The target is a DUF2147 domain-containing protein from Saprospiraceae. Its binding site combines β-strands rich in lysine and arginine with a largely hydrophobic loop, and the binder is an antibody Fv.

Target sequence: MKYRISLFILLGIFVQSGFSQNAIGIWKNLDDSDGKEKSHIEIYEHNGKLRGKVIKLLPSATITKCDQCTGDKKGKSLVGMDILWDMVKVGNKWENGEILDPKSGKIYSCKIELDGKDKLKVRGFMGVSILGRTQTWYKVK

Starting Fv: VH: QVQLVQSGAEVKKPGSSVKVSCKASGGNTDLSGSMISWVRQAPGQGLEWMGGIFFIFDEINYAQKFQGRVTITADESTSTAYMELSSLRSEDTAVYYCARMNAKDLDFVWGQGTTVTVSS VL: DIQMTQSPSSVSTSVGDRVTITCRASQDIDDELAWYQQKPGKAPKLLIYDASKLLSGVPSRFSGSGSGTDFTLTISTLQPEDFATYYCQQVWWPPYTFGGGTKVDIK

Computed backbone of the complex, before any changes:
Amino acid sequence: MKYRISLFILLGIFVQSGFSQNAIGIWKNLDDSDGKEKSHIEIYEHNGKLRGKVIKLLPSATITKCDQCTGDKKGKSLVGMDILWDMVKVGNKWENGEILDPKSGKIYSCKIELDGKDKLKVRGFMGVSILGRTQTWYKVK
Amino acid sequence: QVQLVQSGAEVKKPGSSVKVSCKASGGNTDLSGSMISWVRQAPGQGLEWMGGIFFIFDEINYAQKFQGRVTITADESTSTAYMELSSLRSEDTAVYYCARMNAKDLDFVWGQGTTVTVSS
Amino acid sequence: DIQMTQSPSSVSTSVGDRVTITCRASQDIDDELAWYQQKPGKAPKLLIYDASKLLSGVPSRFSGSGSGTDFTLTISTLQPEDFATYYCQQVWWPPYTFGGGTKVDIK
């Protein structure tokens, strides 16, 4: 019985599944003040860069529209809105993109990094990253 | 070049309060693109972050150790930040610094420090 | 809170020596680490941000490296003006805690 090739194929599949670390997927963010879920964000790829779209608002969300936004986003529903865009993969991180805060309508420079398999560190900043803060988004199953 | 000028040294009794000011002058005095932190240093000790006002995020954060005793405020029209520490104890004897980090100018400036002495 | 462990606490050294200072975070802070220099009676001065980026005007003998939890400040060829205390600070998540400091003294 010659199962060594099959074992490598299974390990190869397992390696692809277990070693593929990717920010693509559905993530939930939490309110910093009470720890409750506010929204689900889908991170997806477009033209080799990552984008993020609000796909669901949870009951603890305090807004449903971007009233403080400018331009085409002003007054629009958060569900269906891209709030993260143009993230470029740099090593094991994604950088050079931007993130929108729907409450303030402000846009920040952004970088993101996986923390294990179930957390995403999302840092918004202005100018240099030292002038920033990091949120944790959690994988939705 | 911007400077942060802090209020002068103070001697306080236990149980009282102190309010330290930190004024930006001589350069880009607009606070709106910045973060101002308050950091203290007890005699012979290291640096301890107390809290900060994050104009870029419209937020104020306090270290848990000081929550309930520290209040950070600012007056953007005078380019001045304030830190008030209440219920002073002898272990609050320290030099208190403000530090400003400005994204637009990449300007990272510390005030000269304010010595607060708490003694009976 | 994220604890920052800095070592050594002091070093006695001579002009021209290579000095290495380490800083360890209690959790992954990516590259969100700053290094400061402080001379007696003076406010701290930022040297390095994002673990490895020199602030404009800082001499090239200073370098920083590391990511995640382990970080290093190196002074390649110590100068007389470099005798000071050095601090790391994480700027990943509040409170933005400092290391305990490393005093670099003349031998």
């Amino acid at each position: 019985m010659k199962y060594r090739i099959s074992l490598f194929i299974l390990l190869g599949i397992f390696v692809q599944s277990g070693f593929s670390q990717n920010a693509i997927g559905i993530w939930k963010n939490l309110d910093d003040s009470d720890g409750k879920e506010k929204s689900h964000i889908e991170i997806y790829e477009h033209n080799g860069k990552l984008r993020g779209k609000v796909i669901k608002l949870l009951p603890s969300a305090t807004i449903t529209k971007c009233d403080q936004c400018t331009g085409d986003k002003k007054g629009k529903s958060l569900v269906g809105m891209d709030i993260l865009w143009d993230m470029v993969k740099v090593g094991n991180k994604w950088e050079n993109g931007e993130i929108l805060d729907p409450k303030s309508g402000k846009i920040y420079s952004c970088k993101i990094e996986l923390d294990g398999k179930d957390k995403l560190k999302v840092r918004g900043f202005m100018g240099v990253s030292i002038l920033g803060r990091t949120q944790t988004w959690y994988k939705v199953k | 070049q911007v400077q942060l000028v802090q209020s002068g040294a103070e001697v306080k009794k236990p149980g009282s309060s102190v309010k330290v000011s930190c004024k930006a002058s001589g350069g880009n005095t607009d606070l709106s693109g910045s973060m101002i932190s308050w950091v203290r240093q007890a005699p012979g000790q290291g640096l301890e972050w107390m809290g900060g006002i994050f104009f870029i995020f419209d937020e104020i954060n306090y270290a848990q150790k000081f929550q309930g005793r520290v209040t950070i405020t600012a007056d953007e029209s005078t380019s001045t930040a304030y830190m008030e520490l209440s219920s002073l104890r002898s272990e609050d004897t320290a030099v208190y610094y403000c530090a400003r980090m400005n994204a637009k100018d990449l300007d990272f400036v510390w005030g000269q420090g304010t010595t607060v002495t708490v003694s009976s | 809170d994220i604890q920052m462990t800095q070592s050594p606490s002091s070093v006695s050294t001579s002009v021209g020596d290579r000095v290495t200072i380490t800083c360890r975070a209690s959790q992954d802070i990516d590259d969100e680490l700053a290094w400061y220099q402080q001379k007696p009676g003076k406010a701290p001065k930022l040297l390095i941000y994002d673990a490895s980026k020199l602030l404009s005007g800082v001499p090239s003998r200073f370098s920083g490296s590391g990511s995640g939890t382990d970080f290093t400040l190196t002074i390649s060829t110590l100068q007389p003006e470099d005798f000071a205390t050095y601090y790391c600070q994480q700027v990943w998540w509040p409170p933005y805690t400092f290391g305990g400091g490393t005093k670099v003294d003349i031998k």

Heavy- and light-chain residues carry the prefixes H: and L:, target residues carry none, and numbering is sequential along each chain. Nothing here is measured in a lab: the structures are predictions, and each effect is judged by how the predicting model rates the interface.

In the starting complex, CDR-H1, CDR-H2 and CDR-H3 meet the loop residues Met126, Val128, Ile130 and Leu131, with CDR-H2 also reaching Lys106, Tyr108 and Arg133. CDR-L1 faces Lys93, Lys111 and Arg123, while CDR-L3 lies against Lys121 and Thr134. Each variant is compared with the baseline, the best design so far, which at first is the starting Fv.

H:Glu59Gln, in CDR-H2, ranks worse than the baseline. The glutamate forms a salt bridge with Arg133, whereas glutamine hydrogen-bonds to that arginine and rests against it. The two side chains are nearly the same size, so the missing charge is the likely cause, and the glutamate stays.

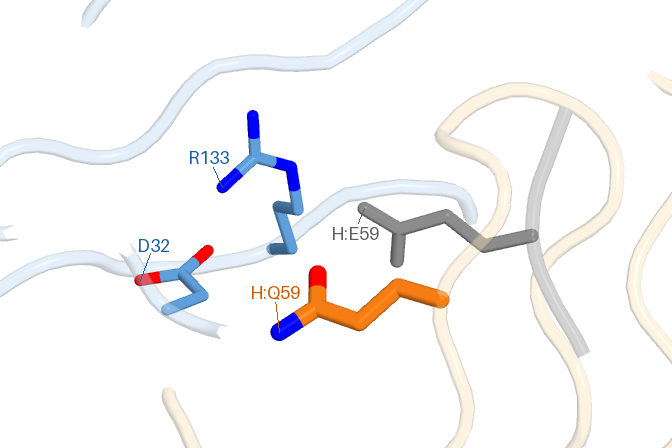
H:Glu59Gln beside Asp32 and Arg133, with the old side chain in gray, the new one in orange and target residues in blue. Only one of the repeated predictions is pictured each time, with dashes for its possible hydrogen bonds; the description keeps to bonds found in a majority of the models.

H:Phe57Tyr, also in CDR-H2, scores far below the baseline. The phenylalanine lies against Tyr108, Gly124, Gly132 and Arg133. Glycines have no side chain, so a ring can sit close to the backbone there, possibly leaving little room for a hydroxyl. That remains a guess, because the variant's position on the target is too uncertain for its contacts to be read.

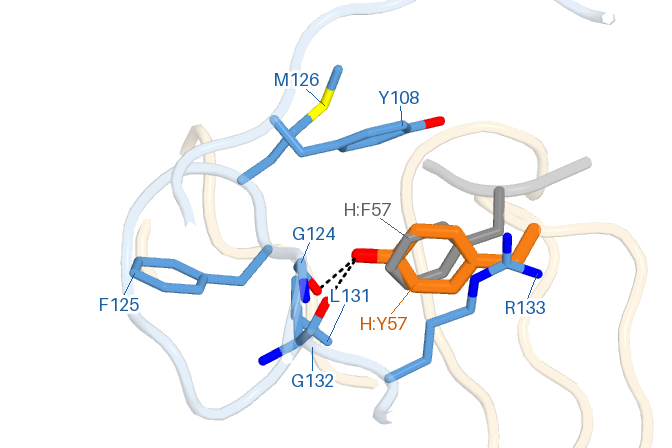
H:Phe57Tyr with Tyr108, Gly124, Phe125, Met126, Leu131, Gly132 and Arg133.

H:Gly33Tyr, in CDR-H1, is predicted to stabilize the complex greatly. Glycine makes no lasting contact with the target, but the tyrosine packs against Met126, and aromatic rings suit methionine's flexible, polarizable side chain. Elsewhere, H:Phe57 now reaches Leu131 and L:Glu32 hydrogen-bonds to the Ile130 backbone, although L:Tyr96 loses its hydrogen bond to the Gly132 backbone and H:Glu59 comes near the like-charged Asp32. Fuller coverage of the hydrophobic loop probably outweighs those costs. This variant becomes the baseline.

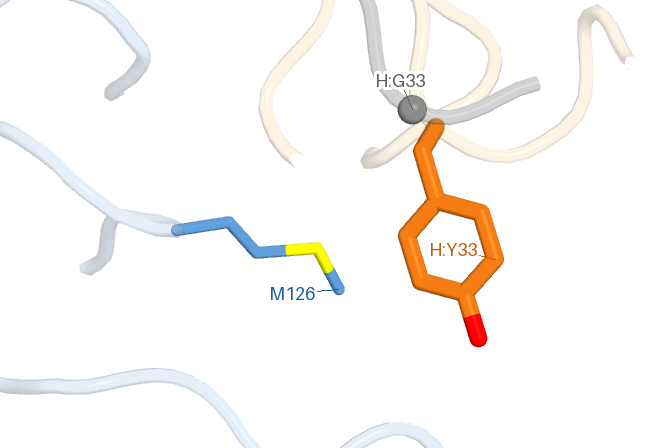
H:Gly33Tyr next to Met126.

With H:Asp58Tyr, in CDR-H2, the design ranks lower. The aspartate's salt bridge with Lys106 gives way to a hydrogen bond with that lysine and packing against it and Ser104. H:Phe55 also loses its backbone hydrogen bond to Lys106, and H:Phe57 its contact with Leu131. A bulky neutral ring seems a poor replacement for the charge pair, and it may unsettle the neighboring residues.

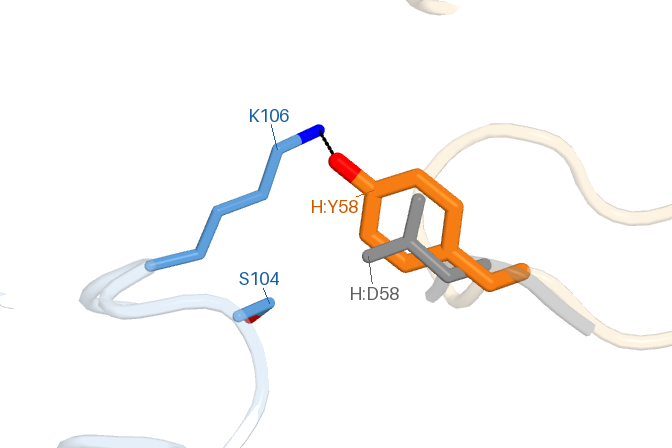
H:Asp58Tyr alongside Ser104 and Lys106.

H:Phe57Tyr, now made on the baseline carrying H:Tyr33, ranks far worse. This time the contacts can be read. The tyrosine still touches Tyr108, Gly132 and Arg133, but it hydrogen-bonds to the backbone of Gly124 and Leu131 where phenylalanine packs against them. Both H:Phe55 and H:Asp58 lose their bonds to Lys106. Accommodating the hydroxyl appears to shift CDR-H2, so new hydrogen bonds need not mean a better fit.

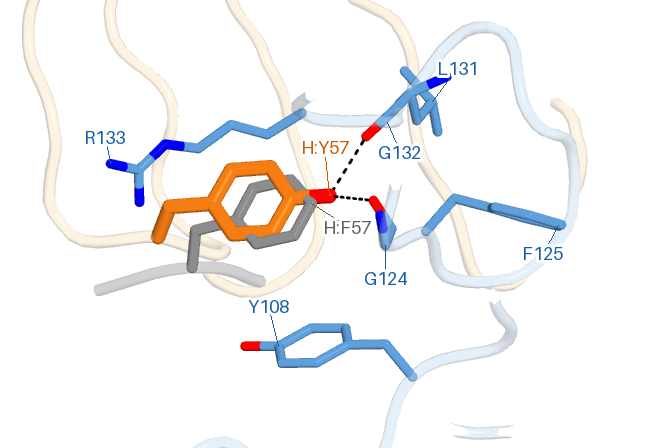
H:Phe57Tyr among Tyr108, Gly124, Phe125, Leu131, Gly132 and Arg133.

The CDR-H1 mutation H:Met35Ser scores below the baseline. Methionine packs against Leu131, which the short, polar serine only grazes. H:Phe57 loses touch with the same leucine, and a new contact between H:Met101 and Ile130 does not make up the difference. Leu131 probably needs the cover of a long nonpolar side chain, so the methionine is kept.

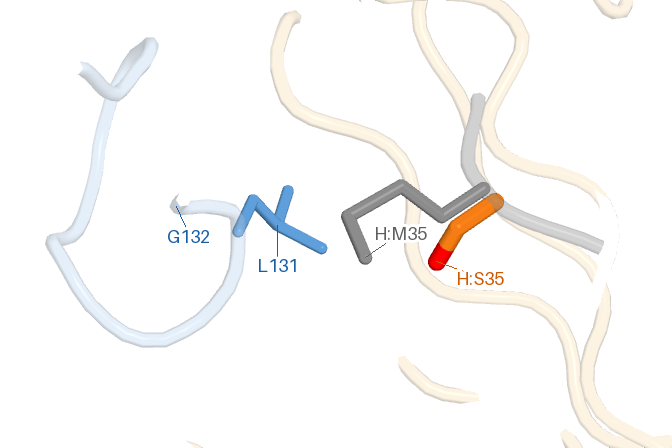
H:Met35Ser near Leu131 and Gly132.

L:Asp31Ser, in CDR-L1, ranks better than the baseline. The aspartate forms a salt bridge with Lys111, while the serine has no persistent target contact, so the contacts alone do not explain the gain. One possibility is redundancy: L:Asp30 and L:Glu32 also pair with Lys111, and removing the acid between them may ease repulsion within the CDR. The serine joins H:Tyr33 in the new baseline.

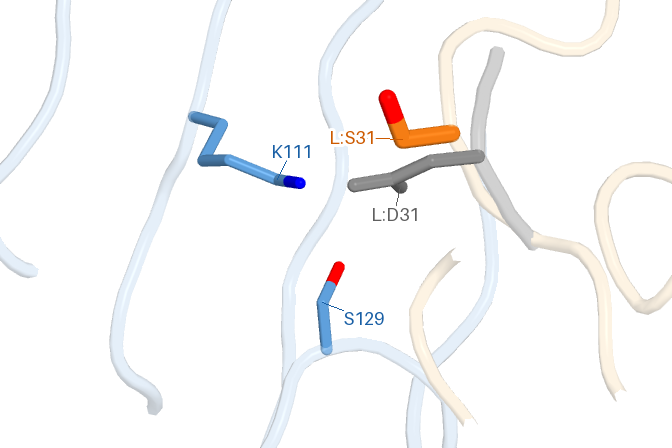
L:Asp31Ser with Lys111 and Ser129.

H:Leu106Gly, in CDR-H3, is predicted to destabilize the complex severely. Leucine packs against Val128, and glycine leaves no stable contact in its place. H:Phe57 also separates from Leu131, and Lys111 trades L:Asp30 for L:Asp50 as a partner. The mutation probably costs both a hydrophobic contact and some rigidity in CDR-H3, since glycine allows the backbone much more freedom.

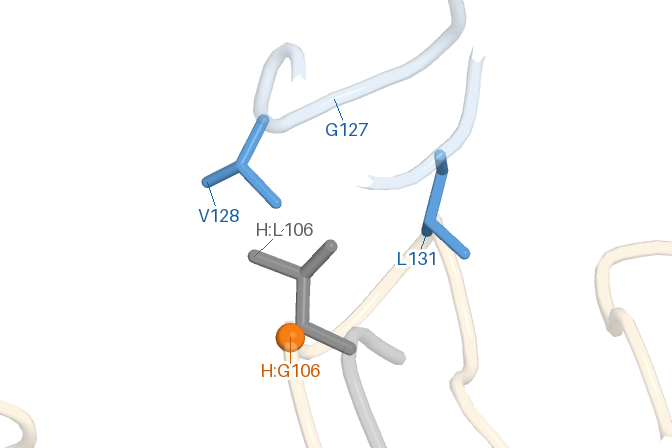
H:Leu106Gly by Gly127, Val128 and Leu131.

In CDR-L3, L:Trp92Tyr ranks much lower than the baseline. Tryptophan spans Lys121 and Thr134, but tyrosine retains only the threonine. Other contacts go too, including the salt bridge from L:Asp30 to Lys93 and the packing of H:Phe57 on Leu131. Tyrosine evidently cannot stand in for the larger indole ring, whose broad face is well suited to lying along a lysine side chain.

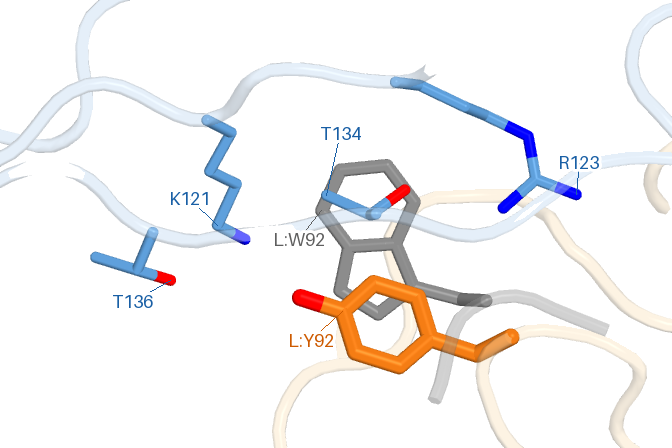
L:Trp92Tyr with Lys121, Arg123, Thr134 and Thr136.

H:Phe108Val, in CDR-H3, scores well below the baseline, by a large margin. Here the phenylalanine touches both Ile130 and Leu131, whereas valine keeps no regular contact with the target. H:Phe57 also loses its packing on Gly124 and Leu131. Valine is hydrophobic too, so the problem is more likely reach than polarity.

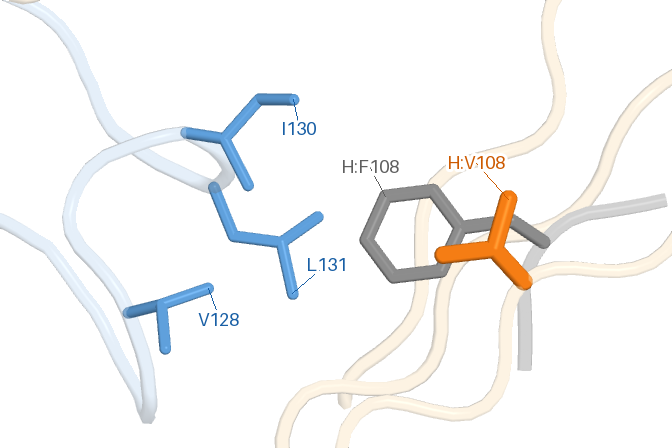
H:Phe108Val facing Val128, Ile130 and Leu131.

L:Trp92Asp ranks worse. In place of the tryptophan's packing on Lys121 and Thr134, aspartate forms salt bridges with Lys121 and Arg123, along with hydrogen bonds to Arg123 and Thr134. These suit the basic surface and may explain why the drop is smaller than with tyrosine. Charged groups must shed water to pair up, however, and the gain apparently does not repay the loss of the indole.

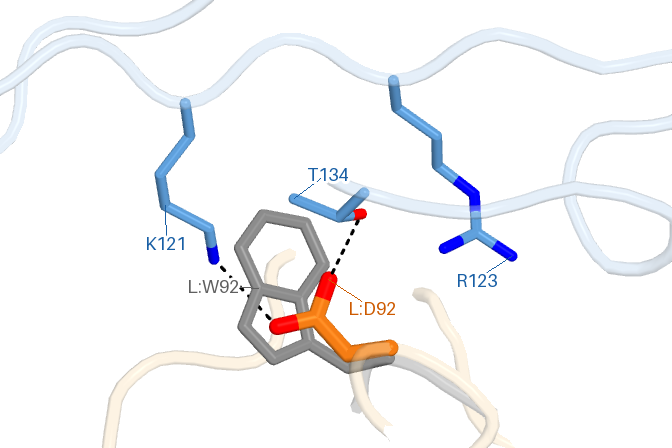
L:Trp92Asp beside Lys121, Arg123 and Thr134.

The baseline ranks far above L:Trp92Phe. Like tryptophan, phenylalanine packs on Lys121 and Thr134, and its backbone hydrogen-bonds to that of Thr134, so the local contacts do not account for so large a fall. Farther away, H:Phe57 loses Gly124 and Leu131, and L:Asp28 gains a salt bridge with Lys121 but approaches the like-charged Asp115. Together, the substitutions at this position suggest that tryptophan's particular size and shape help seat the whole Fv, and it stays.

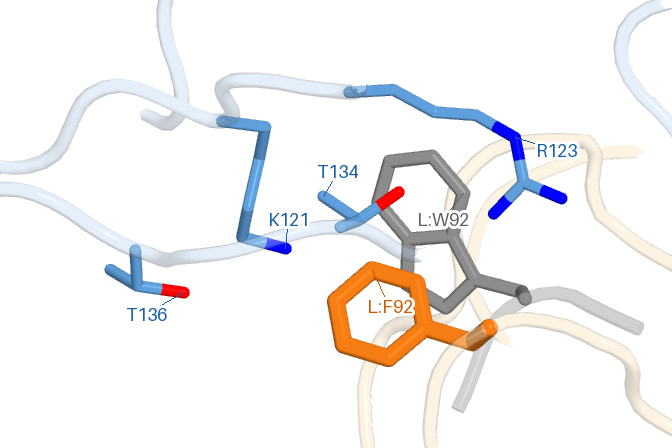
L:Trp92Phe with Lys121, Arg123, Thr134 and Thr136.

L:Glu32Ile, in CDR-L1, scores above the baseline. The glutamate forms salt bridges with Lys111 and Arg123, packs against Arg123 and Ser129, and hydrogen-bonds to Ser129. Isoleucine gives up the polar interactions, keeps the packing and extends it to Ile130, which L:Asp50 now touches as well. This position borders the hydrophobic loop, where a branched nonpolar side chain may fit better than a partly buried charge. The mutation is carried into the baseline.

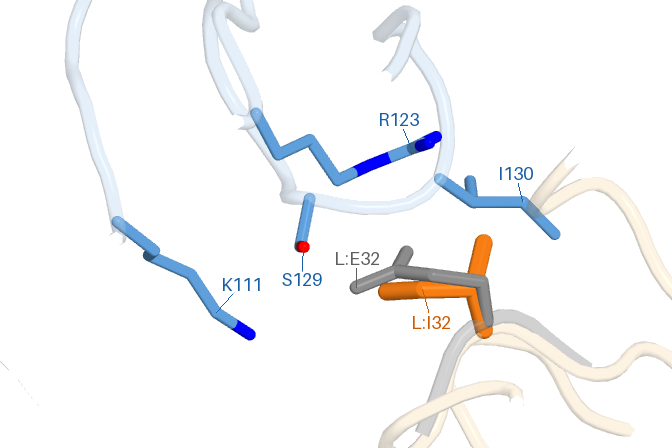
L:Glu32Ile among Lys111, Arg123, Ser129 and Ile130.

H:Phe57Leu is predicted to destabilize the complex. Leucine preserves the contacts with Tyr108, Gly132 and Arg133 but misses Gly124 and Leu131. H:Asp58 ends up near the like-charged Asp101, and CDR-L3 loses contacts with Thr134 and Gln135. The penalty is milder than for tyrosine, which fits a pocket that prefers a nonpolar occupant and is filled best by a plain aromatic ring. The phenylalanine remains.

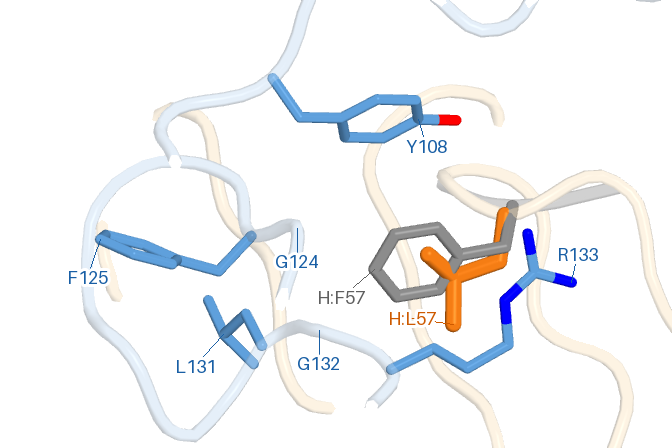
H:Phe57Leu with Tyr108, Gly124, Phe125, Leu131, Gly132 and Arg133.

The best design overall is H:Gly33Tyr + L:Asp31Ser + L:Glu32Ile. It ranks far above the starting Fv, and its interface is predicted with confidence.

Final Fv: VH: QVQLVQSGAEVKKPGSSVKVSCKASGGNTDLSYSMISWVRQAPGQGLEWMGGIFFIFDEINYAQKFQGRVTITADESTSTAYMELSSLRSEDTAVYYCARMNAKDLDFVWGQGTTVTVSS VL: DIQMTQSPSSVSTSVGDRVTITCRASQDIDSILAWYQQKPGKAPKLLIYDASKLLSGVPSRFSGSGSGTDFTLTISTLQPEDFATYYCQQVWWPPYTFGGGTKVDIK

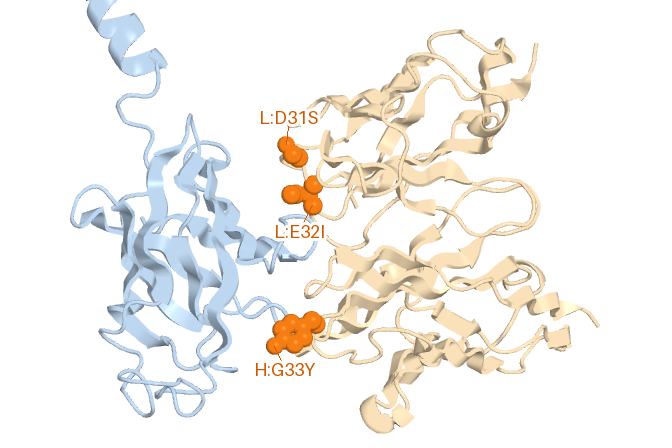
The whole final complex, with the target in pale blue, the binder in pale orange and the side chains that differ from the start as orange spheres.

For this target, the predictions favor surrounding the loop from Met126 to Leu131 with sizeable hydrophobic side chains. That means an aromatic H:Tyr33 on Met126, a long H:Met35 on Leu131, H:Leu106 on Val128, and H:Phe108 and L:Ile32 on Ile130. They also favor two specific rings: H:Phe57 between Tyr108, Gly124 and Leu131, and L:Trp92 across Lys121, Arg123 and Thr134.

Acids are favored selectively. H:Asp58 opposite Lys106 and H:Glu59 opposite Arg133 both rank above the neutral replacements tried. CDR-L1 does better with a small neutral residue at L:31 and a nonpolar one at L:32, while L:Asp30 continues to pair with Lys93 and Lys111. The changes to avoid, by these predictions, are shrinking the side chains that cover the loop, adding a hydroxyl at H:57, and exchanging L:Trp92 for a smaller ring or an acid, even when the replacement offers extra hydrogen bonds or salt bridges.